# Designing a minibinder against an HPt domain-containing protein

The target was an HPt domain-containing protein from Gammaproteobacteria.

Target sequence, possibly a single domain of the protein: MSDSTIVGDDEVPKWDIALEGLAKEAHRMKGGALNIDDFHRLALDNKIRFDDIMVTMFELCIHGEWQYIKDSTPVKITRETLDQLYVNARLQEKDLRGFTGEWRPVLRDSVATA

Starting binder sequence: SKVEELIERYFKENGFTEKEEREIMEALEKNEEFRREKRKLAKEAGKLSEEELARRVALLLSKHIAQLMDKLKDEFREKRRNQ

Modelled complex:
Amino acid sequence: MSDSTIVGDDEVPKWDIALEGLAKEAHRMKGGALNIDDFHRLALDNKIRFDDIMVTMFELCIHGEWQYIKDSTPVKITRETLDQLYVNARLQEKDLRGFTGEWRPVLRDSVATA
Amino acid sequence: SKVEELIERYFKENGFTEKEEREIMEALEKNEEFRREKRKLAKEAGKLSEEELARRVALLLSKHIAQLMDKLKDEFREKRRNQ
């Protein structure tokens, strides 16, 4: 996904924006952190790919917008973490077996207006 | 309309260019489900606060843009594999 296309490389952040919007709504509706099963359900309900959602969730953690919690402890998600999971330019469900924790947004919302 | 104003706001606030907004909206308007959901939201707009309407417009766009991008990613990947 590094070549010029209909969407282009600079569209990757836009994909994260749309997918994060769905994740934020799922978080609001559930009233708590989201686990892998929640993301599976989100993917099915919205007819989008599970792997695309998961890549976005890892990206959001890398950028500090969301946090991954395992065994009640924040676990740092790094670029190396994502690179190791990203086999053949795809992230697959089997590669996520160890991710039994939960994701939640970091409460960093800017004050809405000035 | 108010829904259309909020659509423009979504793209502006999230850093989409005018070209990107135009291309995305052209694709979304071909989708019958999107059009149906947008019309339903427009009919309900007068019963919702601006905040709630904006939230629902954002969700409508987020869902359909994500679906569009998933489809485009798959098509692009298939082209690369066949080259």

All structures and binding outcomes described here were computed by a model, and none was measured.

## The middle of binder helix 4 and the flanking helices

Design 1 changed the binder from R to K at position 22 and from S to L at position 62. R22, in helix 2, had no stable target contact, while S62, in helix 4, rested against target A18 and L22. The substitutions rendered the binder less potent in predicted binding, so the starting sequence remained the baseline. The variant could not be placed reliably on the target. A branched leucine may have fitted poorly, although its effect was not tested separately.

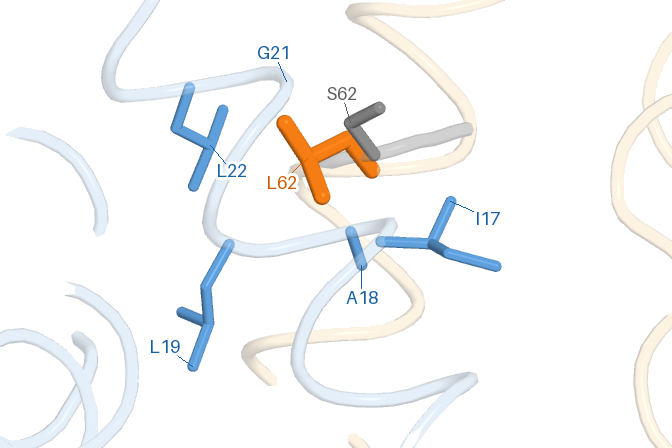
S to L at position 62, overlaid on the baseline pose, with the old side chain gray, the new one orange and target I17, A18, L19, G21 and L22 blue. Only one of the repeated predictions is pictured each time, with dashes for its possible hydrogen bonds; a bond that most other predictions lack is treated as absent in the text.

Design 2 changed R to Y at position 55 and K to S at position 63, both in helix 4. R55 had formed a salt bridge with target E25, near the like-charged target R28, and K63 had leaned on target N46. Predicted affinity turned out much lower. No dependable binding arrangement emerged, perhaps because tyrosine could not replace the charge pair and serine lacked lysine's reach.

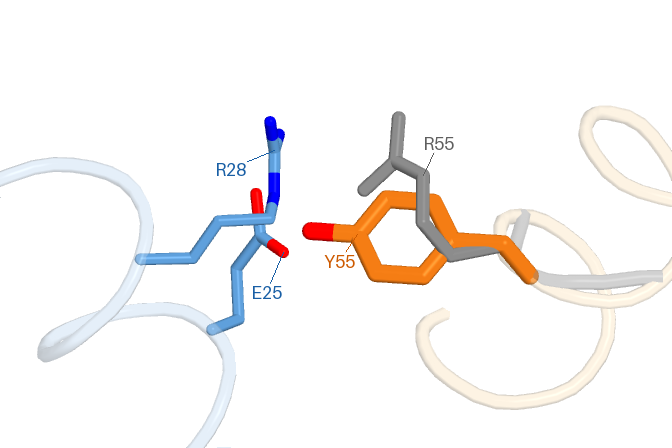
R to Y at position 55, overlaid on the baseline pose beside target E25 and R28.

Design 3 changed K to E at position 19, a helix 2 site without lasting target contact. In computed binding it roughly matched the baseline, and it was not adopted. E19 likewise found no steady partner, although binder R77 gained a hydrogen bond to target Y86. The position appeared to tolerate either charge.

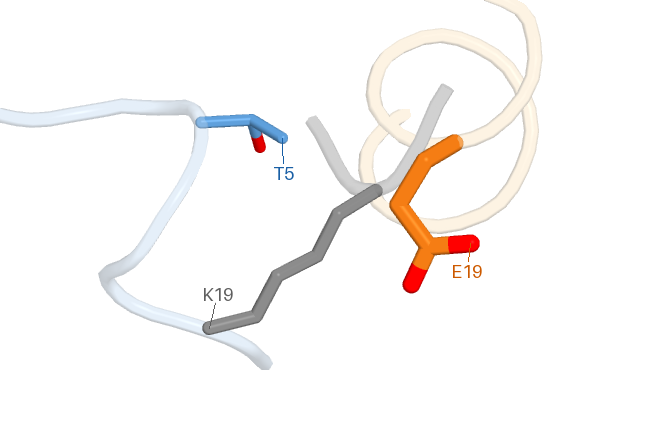
K to E at position 19, with target T5.

Design 4 combined K to E at position 19 with S to H at position 62. Of the old residues, only S62 had engaged the target, at A18 and L22. The pair made the binder more potent in the prediction, and both substitutions entered the baseline. H62 touched target G21 as well as A18 and L22, while E19 stayed unengaged. The binder also shifted, parting its Q67 from target I48 and its R77 from the like-charged target R90. Since E19 alone had changed little, histidine probably supplied the gain, perhaps by laying its flat ring over the space beside glycine.

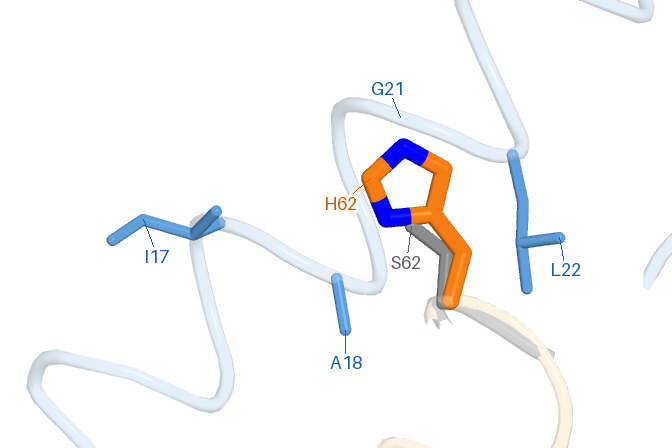
S to H at position 62, with target I17, A18, G21 and L22.

Design 5 changed N to Y at position 14 and H to V at position 62. N14, in helix 1, had touched target I17, and H62 had covered target A18, G21 and L22. Modelled affinity came out far lower, and the binder's placement became uncertain. Valine may have been a poor replacement for the ring, or tyrosine may have crowded target I17.

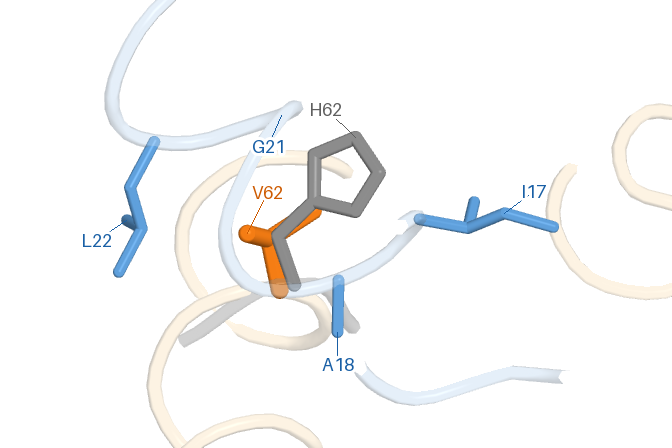
H to V at position 62, with target I17, A18, G21 and L22.

Design 6 changed Y to R at position 10 and L to F at position 59. Y10, in helix 1, had no persistent target contact, whereas L59, in helix 4, lay against target E25. The pair was predicted to underperform the baseline by a wide margin. No convincing complex resulted. Phenylalanine may have been too bulky, or arginine may have disturbed the binder's own packing.

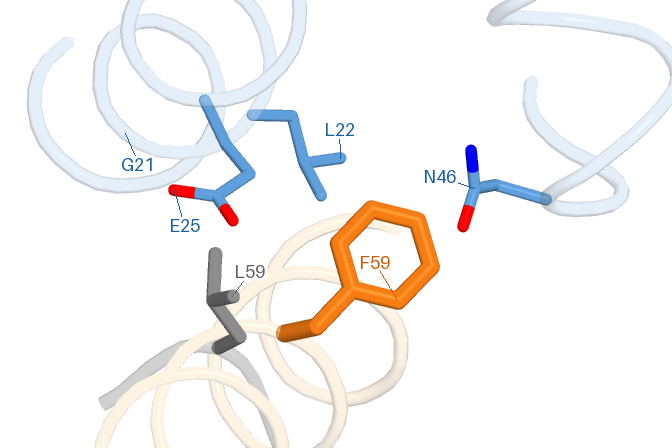
L to F at position 59, with target G21, L22, E25 and N46.

Design 7 changed L to Y at position 59 and A to L at position 66. L59 had touched target E25, and A66, two turns along the helix, had nestled against target L19 and I48 in the starting complex. These substitutions left the binder far less potent in the model, with no well-defined position on the target. Both enlarged a side chain facing the target, which suggested crowding at one or both sites.

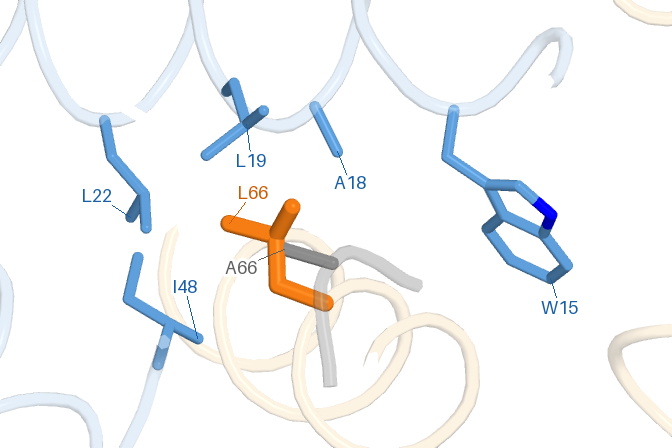
A to L at position 66, with target W15, A18, L19, L22 and I48.

## Along binder helix 4 and the loop after helix 1

Design 8 changed Q to T at position 67 and D to W at position 74, both in helix 4. Q67 had hydrogen-bonded to the backbone of target N46, and D74 had formed a salt bridge with target R49. Computed affinity turned out much lower. The model could not settle on a bound arrangement, plausibly because threonine was too short for the hydrogen bond or because tryptophan removed the complementary charge.

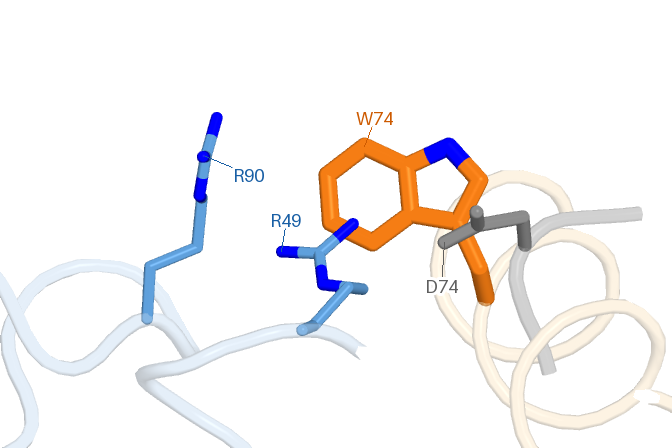
D to W at position 74, overlaid on the baseline pose beside target R49 and R90.

Design 9 changed V to A at position 57, a helix 4 site with no regular target contact. It outperformed the baseline in predicted binding and was carried forward. A57 did not engage the target either, so contacts did not explain the gain. Alanine generally favors helices more than valine does and may have steadied helix 4.

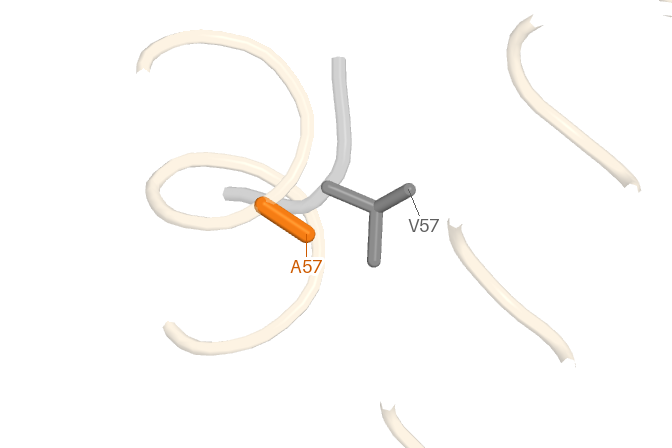
V to A at position 57, with no target residue near enough to draw.

Design 10 changed F to V at position 16 and D to N at position 74. F16, in the loop after helix 1, had rested on target K14, and D74 had paired with target R49. Expected affinity was far lower. V16 only grazed target I17, N74 scarcely met target R49, and binder H62 lost its contact with target A18. Lost aromatic packing, lost charge or both could have been responsible.

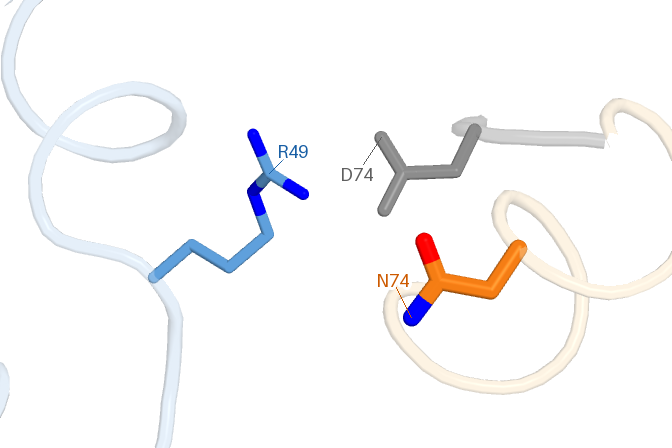
D to N at position 74, with target R49.

Design 11 changed Q to N at position 67. In the current baseline, Q67 bonded to the backbone of target N46 and again touched target I48. The substitution rendered the binder much less potent in the prediction. N67 bonded to the backbone of target K47 instead, and binder D70 picked up contact with target I48. Because the amide was preserved but shortened by one carbon, reach appeared to matter.

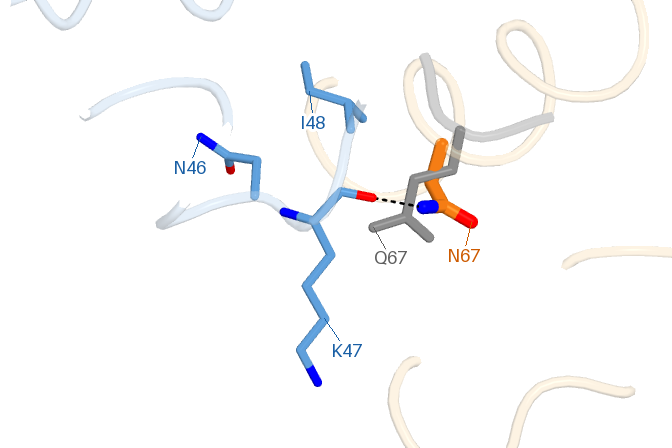
Q to N at position 67, with target N46, K47 and I48.

Design 12 changed Y to F at position 10 and F to E at position 76. In this baseline, Y10 brushed target I17 and A18, and F76, late in helix 4, brushed target E11. The pair fell far short of the baseline in modelled binding. Neither new residue held a target contact, but losing such faint interactions did not readily explain so large a drop.

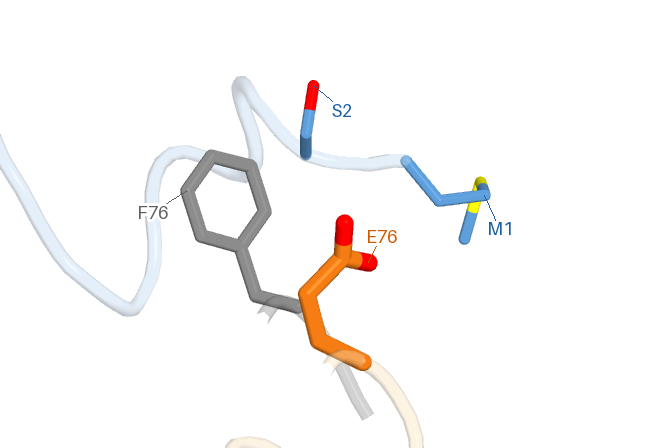
F to E at position 76, with the earlier binder overlaid on the new pose and target M1 and S2 shown.

Design 13 changed F to N at position 16, where the ring had lain against target K14. This made the binder far less potent in computed binding. N16 kept only a glancing contact with that lysine, suggesting that a small polar group could not replace a broad nonpolar face against its hydrocarbon chain.

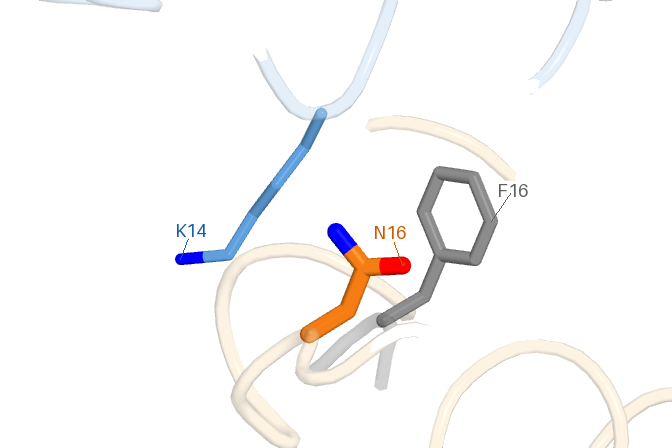
F to N at position 16, with target K14.

Design 14 changed Q to L at position 67 and D to W at position 74. Q67 had engaged the target's N46 backbone and I48, and D74 its R49. Predicted affinity turned out far lower, and no trustworthy complex was obtained. Leucine's side chain could not supply the hydrogen bond, nor tryptophan's the salt bridge, so either loss may have contributed.

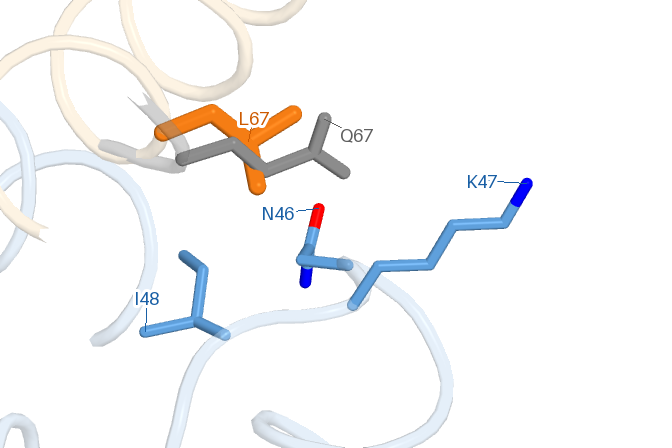
Q to L at position 67, with target N46, K47 and I48.

## The contacts around target G21 and R49

Design 15 changed H to N at position 62, where histidine had covered target A18, G21 and L22. It underperformed the baseline in predicted binding. N62 touched the same residues, but the binder shifted. The smaller amide may have fitted that surface less closely than the ring.

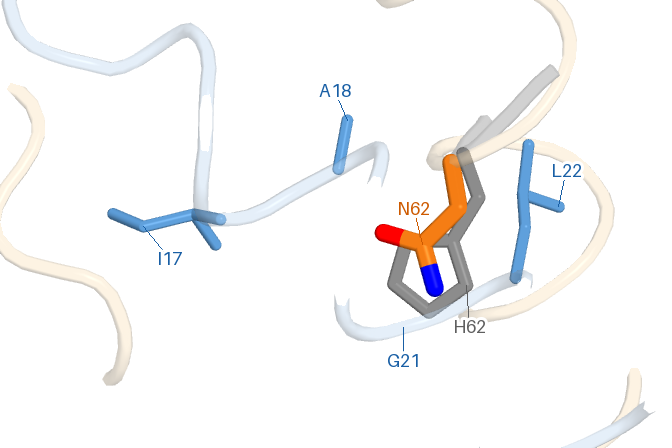
H to N at position 62, with target I17, A18, G21 and L22.

Design 16 changed E to F at position 23 and D to Q at position 70. E23, in helix 2, had no stable target contact. D70, in helix 4, had hydrogen-bonded to the backbone of target R49 while pressing against the like-charged target D52. The substitutions rendered the binder more potent in the model, and both were kept. F23 made no lasting target contact, whereas Q70 retained the backbone bond and lay against target I48 and R49. Relief of charge repulsion was a plausible reason, although neither substitution was tested alone.

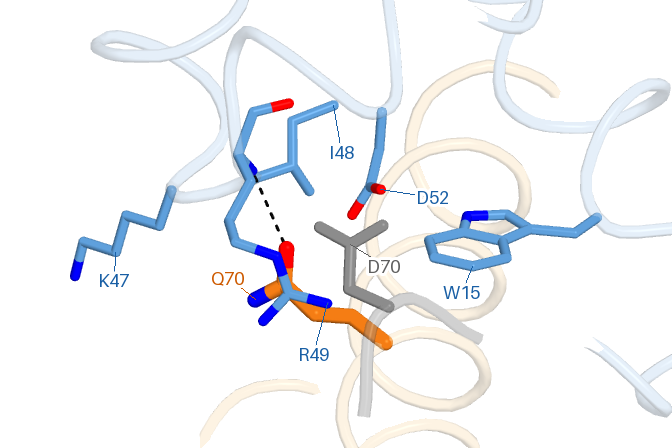
D to Q at position 70, with target W15, K47, I48, R49 and D52.

## The interface as a whole

Design 16 was the best overall, with far better predicted binding than the start and a confidently modelled interface. It carried K to E at position 19, E to F at position 23, V to A at position 57, S to H at position 62 and D to Q at position 70.

Final binder sequence: SKVEELIERYFKENGFTEEEERFIMEALEKNEEFRREKRKLAKEAGKLSEEELARRAALLLHKHIAQLMQKLKDEFREKRRNQ

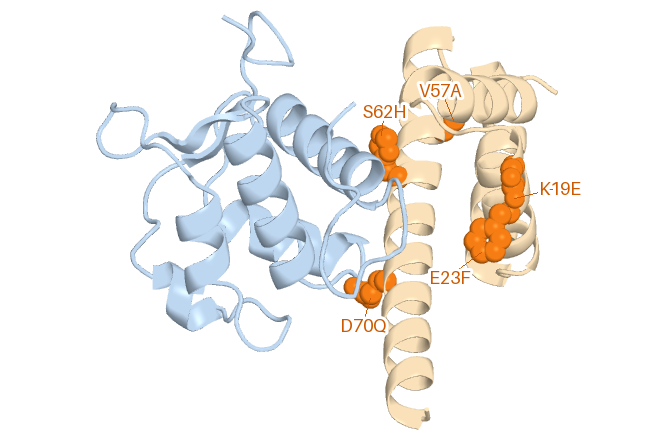
The whole final complex, with the target pale blue, the binder pale orange and the side chains that differ from the start as orange spheres.

The predictions favored an interface carried mainly by binder helix 4. They preferred histidine at position 62 against target G21 and L22, a long amide at 67 reaching the target N46 backbone, and alanine at the noncontacting position 57. Outside that helix, they favored phenylalanine at 16 against target K14. Paired substitutions gave less direct support for neutral glutamine at 70 near target D52, a positive charge at 55 for target E25, and a negative charge at 74 for target R49. The final model also held untested salt bridges from binder E20 to target K14, binder K73 to target D52, and binder R77 and R80 to target D9.

The predictions argued most directly against asparagine at binder positions 16, 62 and 67. With the caution due to paired changes, they also disfavored aromatic rings at 59, added bulk at 66, leucine or valine at 62, and giving up the hydrogen bond at 67 or the charges at 55 and 74.